# A nanobody on the helical face of a HicB-like antitoxin

The starting design is a 125-residue nanobody that lays its three binding loops along a helical stretch of a bacterial protein with a HicB-like antitoxin domain. Every structure and outcome here comes from computational prediction, with nothing measured in the lab.

Target sequence: MKKYAIVVERAERNYAAYVPDLPGCVATGVTVEETERHLREAIELHIEGMREDGLEVPDPSSIVDYLEIAGGLL

Starting nanobody: QVQLVETGGGLVQTGGSLRLSCKASGRTSGIAAMGWFRQAPGKERDFVAKIYARYGDTTYADSVKGRFTISRDNASNMVYLLMNNLKPEDTAVYYCAAEIYDYLAPPPENYTEYWGQGTQVTVSS

Folding the sequences together gives this model.
């Protein structure tokens, strides 16, 4: 079992999410939970499609983190 | 590249039941979800039910909740719609649909919908 980093973005009426290590692998949902569920499905289908075509699947290599920025600068 | 063929439509009396079947064939790898839509004459195509292939989650239109059940046989790429307690307003052409994931396509084209030819369901008074 591999762990891919994901990023979930708030959109106007929903959420969108993508996988830094799998370019083009994206999903949406009306909640964060639904979006992550859909993205899990997309990741699995993405990997299966690549393997079916004989391609190597990129290993997870990205780390996503938070940096605190002083509120007065904004 | 995916073909969807519906069967099971027909004429039934109010209160009756029908089971629709849809077989997916061709390049069926990448099926993310399958479902049913319906279109009455002169109306828009309306969502009926959907089942996600990998985890089996289901979603129903409010008008059919409690009366219709969607299910899927992953081994055969069949999806079924069991329709109970049918009403005249359920009369429509029922279309099977499949969402296919394509890792090569850029979003939003990474999901593509495919449609069957439709099967007529007629519910008499």
């Amino acid at each position: 079992m591999k762990k891919y980093a994901i990023v979930v973005e708030r959109a106007e009426r929903n959420y969108a999410a993508y996988v830094p290590d799998l370019p083009g692998c994206v999903a949406t949902g009306v909640t964060v939970e639904e979006t992550e569920r859909h993205l899990r499905e997309a990741i699995e289908l993405h990997i299966e499609g690549m393997r079916e075509d004989g391609l190597e699947v990129p290993d997870p290599s990205s780390i996503v983190d938070y940096l605190e920025i002083a509120g007065g600068l904004l | 590249q995916v073909q969807l063929v519906e069967t099971g439509g027909g004429l039934v009396q109010t209160g009756g039941s029908l089971r629709l079947s849809c077989k997916a064939s061709g390049r069926t790898s990448g099926i993310a979800a399958m479902g049913w839509f319906r279109q009455a004459p002169g109306k828009e195509r309306d969502f009926v039910a959907k089942i996600y292939a990998r985890y089996g989650d289901t979603t129903y239109a409010d008008s059919v909740k409690g009366r219709f059940t969607i299910s899927r046989d992953n081994a055969s790429n069949m999806v079924y719609l069991l329709m109970n307690n049918l009403k005249p307003e359920d009369t429509a052409v029922y279309y099977c649909a499949a969402e296919i994931y394509d890792y090569l396509a850029p979003p939003p084209e990474n999901y593509t919908e495919y449609w069957g030819q439709g099967t007529q369901v007629t519910v008499s008074s």

Residues are numbered sequentially along each chain, not by an antibody scheme.

In CDR1, R27 forms salt bridges with the target's E52 and D53, and S29 hydrogen-bonds to E52. In CDR2, Y52 sits on the target's H38, R54 and Y55 lie over its acidic patch of E41, E44 and E48, and D57 pairs with its R37. CDR3 puts Y101 against the target's L45 and H46, Y103 across the stretch from H46 to L55, and P107 on G24 and V26.

Each round mutates the best design so far, called the template, and is judged against it.

## Contacts along the helix

Round 1 makes D57->N/Y101->I, and predicted binding deteriorates sharply. In the template, D57 has its salt bridge to the target's R37, while Y101 packs on L45 and H46 and hydrogen-bonds to H46. Asparagine has no charge, and isoleucine has neither ring nor hydroxyl. The variant cannot be placed on the target with confidence, and either loss could be responsible.

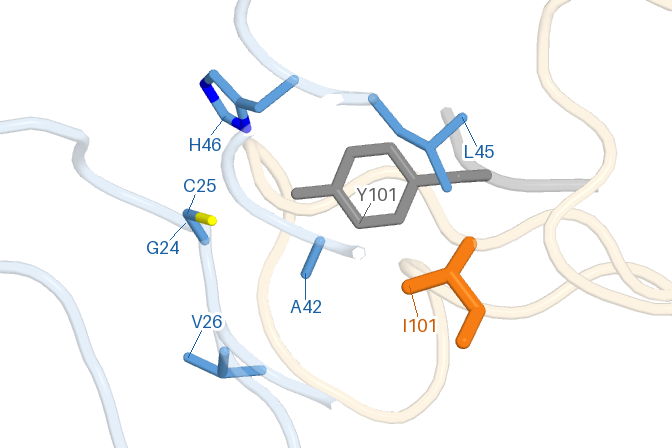
Y101->I laid onto the earlier design's pose near the target's A42, L45 and H46, with the old side chain gray, the new one orange and target residues blue. These views use one predicted model apiece and draw its polar contacts as dashes; a bond that most other predictions lack is treated as absent in the text.

What L104->R does in round 2 is boost predicted binding, so it joins the template. Both leucine and arginine only graze the target's D53, and the nanobody's S29 loses its hydrogen bond to E52. A positive charge may suit this acidic end of the helix, but the contacts do not account for the gain.

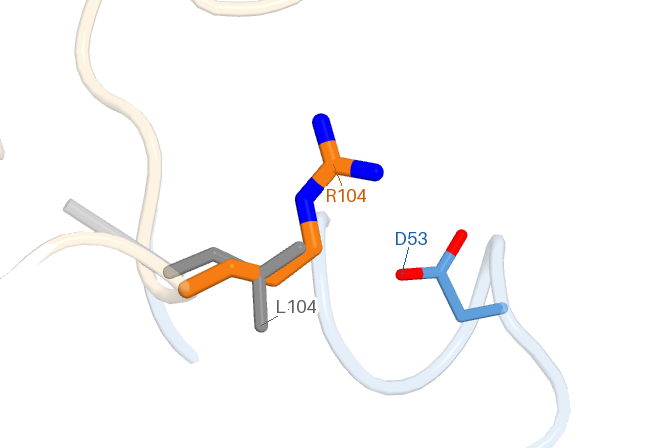
L104->R beside the target's D53.

## CDR1 at the rim

In round 3, the predicted affinity of G30->S roughly equals the template's, and the mutation is not kept. Serine brushes the target's L45 just as glycine does, and its hydroxyl finds no partner.

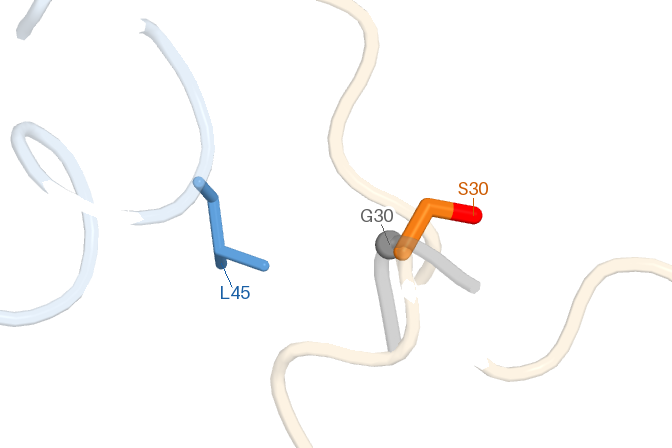
G30->S next to the target's L45.

Round 4 compares S29->R with the template, and the computed outcome is flat for binding. Serine only skims the target's E52, whereas arginine packs against it and forms a salt bridge. The nanobody's Y55 also gains a backbone hydrogen bond to E41. Exposed charge pairs often add little because water competes for both partners, which may apply here. The template keeps its serine.

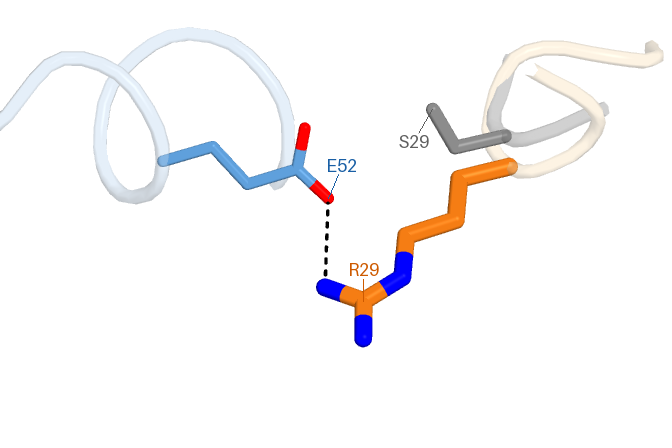
S29->R with the target's E52.

The G30->S/E99->L variant of round 5 brings no predicted gain or loss, and is set aside. Position 30 still only brushes the target's L45, and neither side chain at 99 holds a steady contact. Elsewhere, the nanobody's R27 gains a salt bridge to E52, while its D57 comes near the like-charged E34.

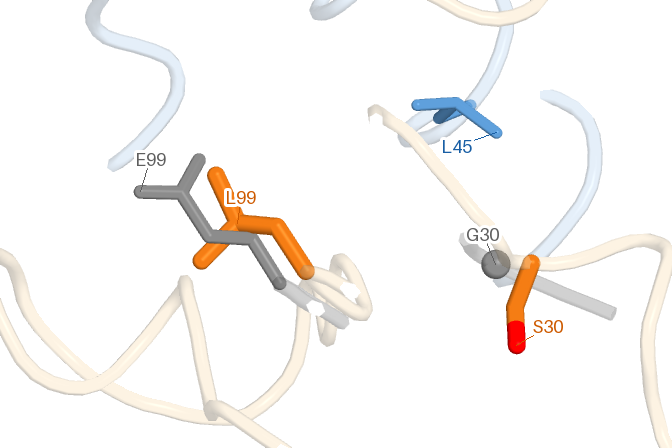
G30->S/E99->L, with the target's L45 drawn.

## Aromatic rings and their neighbors

It would seem that Y52->F/D57->S, in round 6, leaves predicted affinity lower, so both mutations are dropped. Phenylalanine packs on the target's H38 and E41 as tyrosine does. Serine, however, replaces the salt bridge to R37 with a faint touch on R37 and E41. That makes position 57 the likelier cause, though the pair does not isolate it.

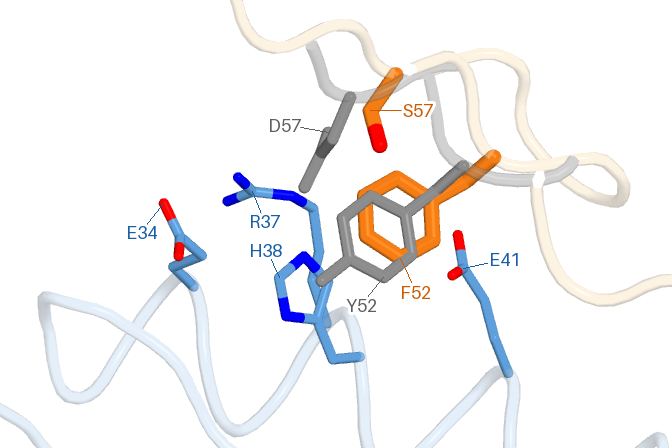
Y52->F/D57->S among the target's E34, R37, H38 and E41.

Round 7 tries Y101->F, and predicted binding falls below the template's. The ring still packs on the target's L45 and H46, but the hydrogen bond to H46 goes with the hydroxyl. The nanobody's R54 also slips off L45, while Y55 gains its backbone bond to E41. Since the mutation removes only an oxygen, the bond to histidine probably matters. Tyrosine stays.

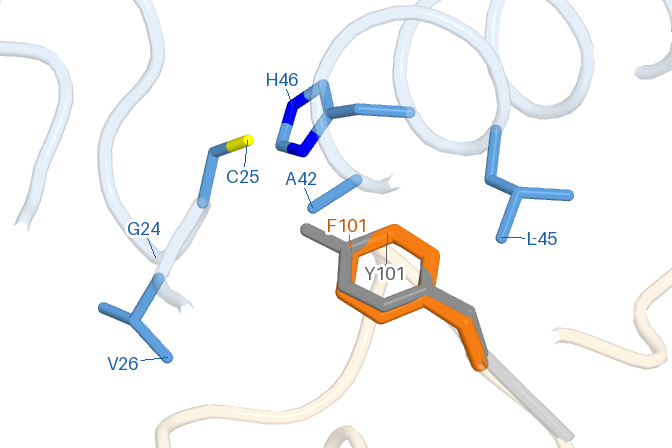
Y101->F near the target's A42, L45 and H46.

## CDR3 by the strand and the helix end

In round 8, what P107->S does is reduce predicted binding, and it is discarded. Proline packs on the target's G24 and V26, while serine hardly reaches V26. The nanobody's N110 also loses its hydrogen bond to the G24 backbone, although S29 regains one to E52. Proline may both cover this small nonpolar patch and hold the loop in shape.

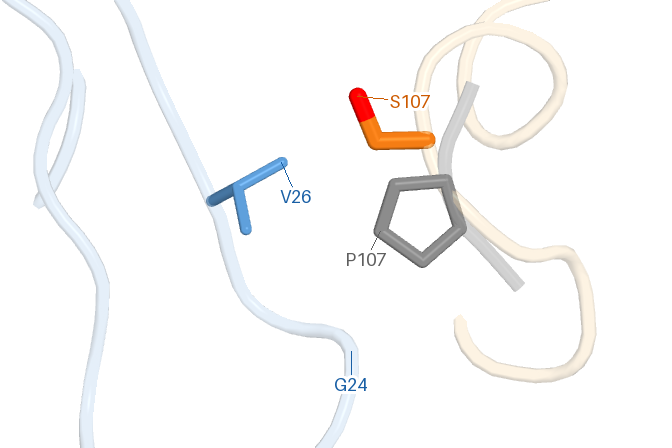
P107->S beside the target's G24 and V26.

With Y103->T/N110->V in round 9, predicted affinity trails the template's by a wide margin. Y103 normally rests on the target's H46, G49, M50, D53 and L55 and hydrogen-bonds to D53, while N110 bonds to the G24 backbone. Threonine is much too short to cover that surface, and valine's side chain cannot hydrogen-bond. No reliable pose emerges to separate the two effects, and neither mutation is kept.

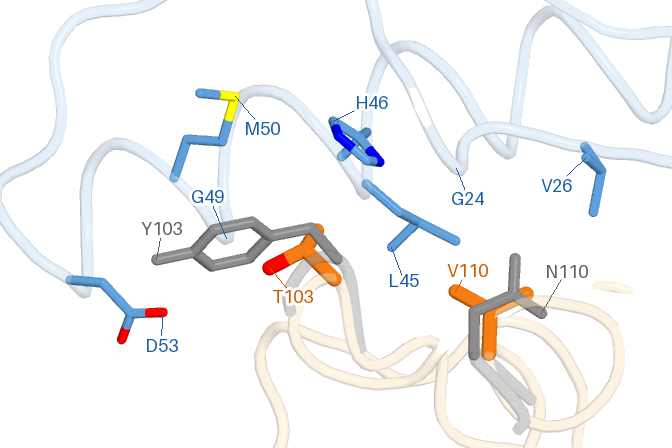
Y103->T/N110->V, with the target's G24, V26, H46, M50 and D53 among the residues drawn.

## Around the acidic patches

Round 10 sets R54->H against the template, with a flat computed result. Arginine forms salt bridges with the target's E44 and E48. Histidine replaces them with hydrogen bonds to E41 and E48, plus a backbone bond to E41, and keeps the packing on E41, E44 and L45. Neighboring Y55 adds its own backbone bond to E41. A polar partner appears to serve about as well as a charged one, and arginine remains.

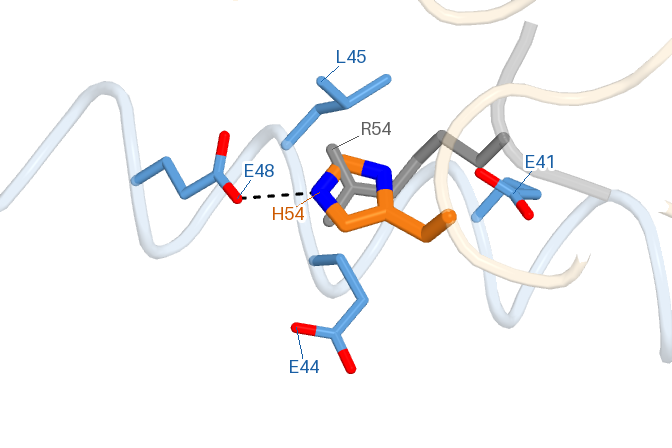
R54->H over the target's E41, E44, L45 and E48.

In round 11, G30->D is predicted to be neither better nor worse, and is not carried forward. Where glycine brushes the target's L45, aspartate puts a negative charge near E52. Meanwhile, the nanobody's R104 gains a salt bridge to D53, and Y55 a backbone bond to E41. These may offset the repulsion, or it may simply be weak at the rim.

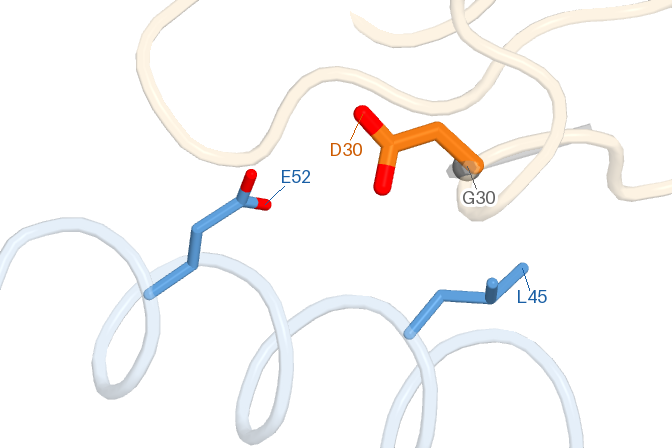
G30->D near the target's L45 and E52.

## Hydrogen bonds and packing across the loops

Round 12 brings Y101->V/N110->H, which seems to leave predicted affinity far lower and is dropped. Valine lacks tyrosine's reach toward the target's L45 and H46 and cannot bond to the histidine. The new histidine at 110 may not reproduce asparagine's bond to the G24 backbone. The model finds no convincing pose. This fits the other losses with Y101 replaced, though position 110 could contribute too.

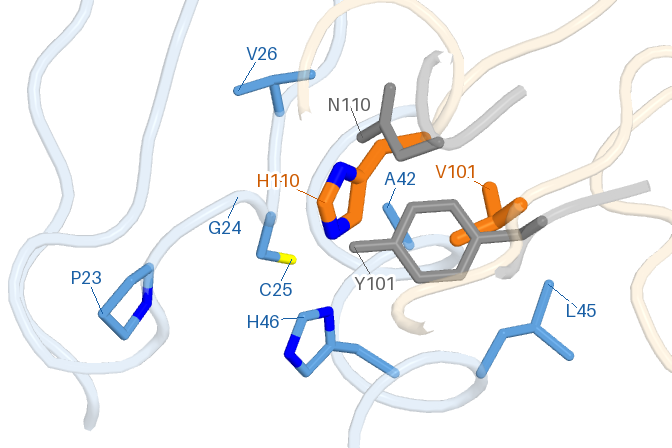
Y101->V/N110->H, with the target's G24, V26, L45 and H46 among the residues drawn.

Round 13 makes S29->T/A53->L, and predicted binding holds steady, leaving the template unchanged. Threonine skims the target's E52 as serine does, and the nanobody's position 53 has no lasting contact with either side chain. Its neighbor R54 loses its packing on L45 without evident cost.

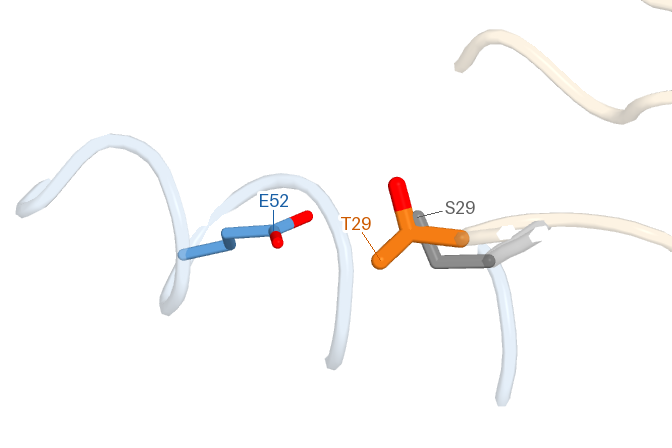
S29->T next to the target's E52.

What G30->Q/Y52->F does in round 14 is leave predicted binding about where it was, so it is passed over. Glutamine goes beyond glycine's light touch to hydrogen-bond with the backbone of the target's L45, and the nanobody's S29 bonds to E52. Phenylalanine again preserves the packing on H38 and E41. This supports D57->S as the problem in round 6, unless glutamine is masking a cost of Y52->F.

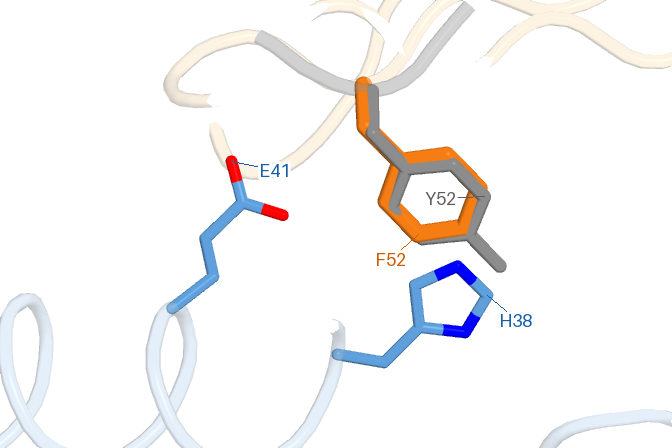
Y52->F against the target's H38 and E41.

In round 15, the affinity predicted for Y111->K falls short of the template's, and tyrosine stays. Y111 hydrogen-bonds to the backbone of the target's V26, whereas lysine makes no steady contact. Y55 gains its backbone bond to E41, apparently without making up the loss. A rigid ring probably presents a hydrogen-bonding group to this strand better than a flexible chain does.

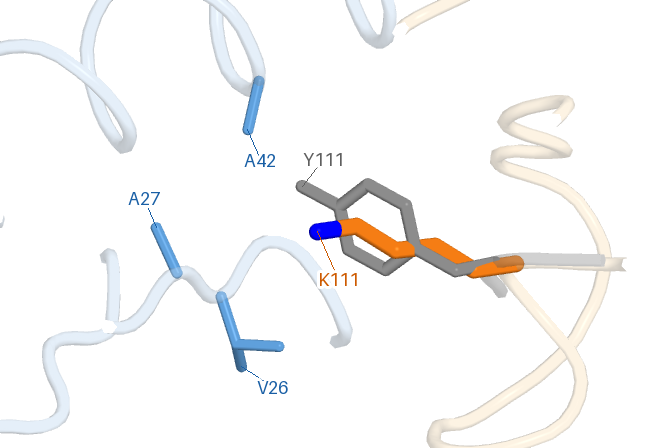
Y111->K near the target's V26, A27 and A42.

Round 16 tests Y55->H/P107->Y, and the computed outcome is negative for binding. Y55 packs on the target's R40, E41 and E44 and hydrogen-bonds to E44, but the smaller histidine only grazes E41. Tyrosine at 107 keeps contact with V26 and trades G24 for T28, while the nanobody's S29 bonds to E52. The lost CDR2 contacts are a plausible cause, but so is removing the proline. Neither mutation is kept.

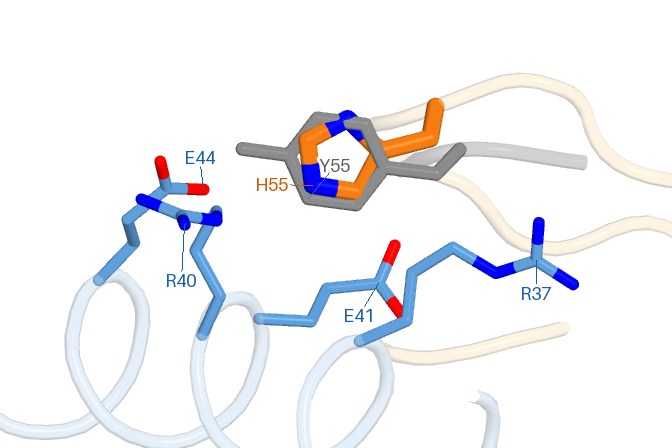
Y55->H by the target's R37, R40, E41 and E44.

## Where CDR1 and CDR2 meet the helix

The A32->L/D57->E variant of round 17 is predicted to bind better and becomes the template. Alanine scarcely reaches the target's L45, while leucine packs on both E41 and L45. Glutamate keeps the salt bridge to R37, though it approaches the like-charged E34. Elsewhere, the nanobody's Y101 gains packing on A42, R104 pairs with D53, and R54 leaves L45. Better filling of the space against the helix is an appealing explanation, but neither mutation is tested alone.

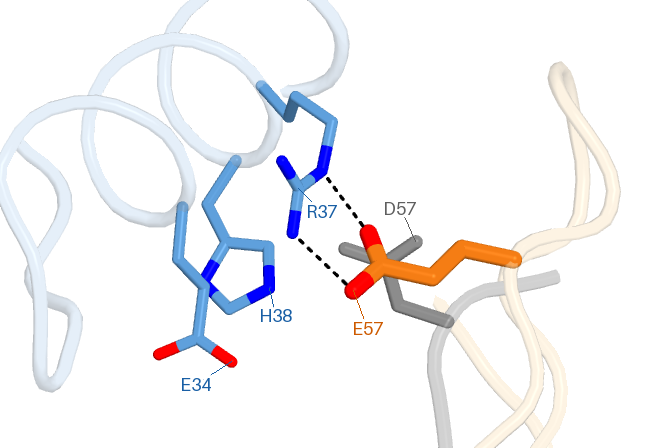
D57->E among the target's E34, R37 and H38.

In round 18, S29->R appears to leave predicted affinity much higher, and it is kept. Serine lightly touches the target's L45, E48 and E52, and arginine only grazes E52, so the local contacts do not explain the gain.

The larger changes lie elsewhere. The nanobody's L32 extends its packing to H38 and A42, K50 forms a salt bridge with E34, and E57 no longer crowds E34. In exchange, Y52 loses a hydrogen bond to H38 and R54 its salt bridge to E44. The same mutation makes no difference in round 4, so its effect seems to depend on the background, perhaps through a shift in how the nanobody sits.

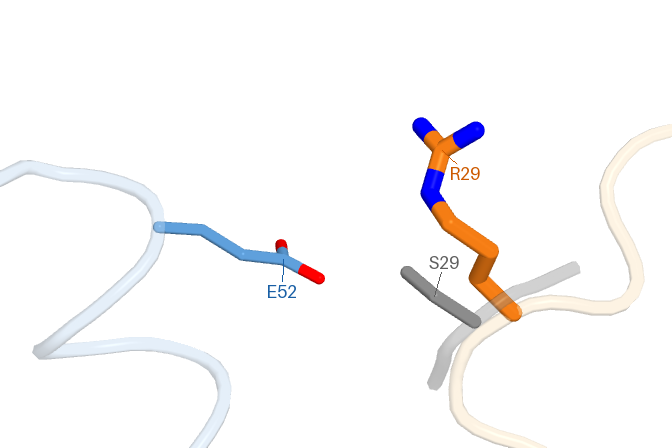
S29->R beside the target's E52.

## What the target wants

The best design overall carries S29->R/A32->L/D57->E/L104->R. It is predicted to bind far better than the starting design, and its interface is modelled with confidence.

Final nanobody: QVQLVETGGGLVQTGGSLRLSCKASGRTRGILAMGWFRQAPGKERDFVAKIYARYGETTYADSVKGRFTISRDNASNMVYLLMNNLKPEDTAVYYCAAEIYDYRAPPPENYTEYWGQGTQVTVSS

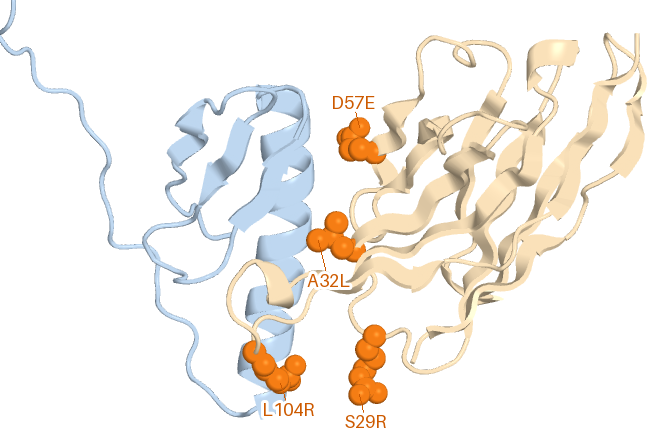
The whole final complex, with the target pale blue, the nanobody pale orange and the side chains that differ from the start as orange spheres.

The predictions favor a CDR3 that combines packing with well-placed hydrogen bonds. That means tyrosine at 101, with its hydroxyl on the target's H46, and tyrosine at 111, bonded to the V26 backbone. Proline at 107 covers G24 and V26. Y103 across the helix end and N110 at the G24 backbone also look worth keeping, though they are only changed alongside other positions.

Along the helix, the best-predicted arrangement has leucine at the nanobody's position 32, against the target's H38, E41, A42 and L45. It also has an aromatic ring at 52, tyrosine at 55 and an acidic residue at 57, next to the target's R37. The target's acidic residues meet positive or polar partners: K50 at E34, arginine or histidine at 54 by E48, and R104 at E52 and D53. Arginine at 29 is favored only once L32 and E57 are present, while position 30 tolerates every substitution tried.

The predictions argue against shrinking the contact tyrosines, removing the hydroxyl at 101, replacing the proline at 107 or putting lysine at 111. Less certainly, they also argue against losing the negative charge at 57.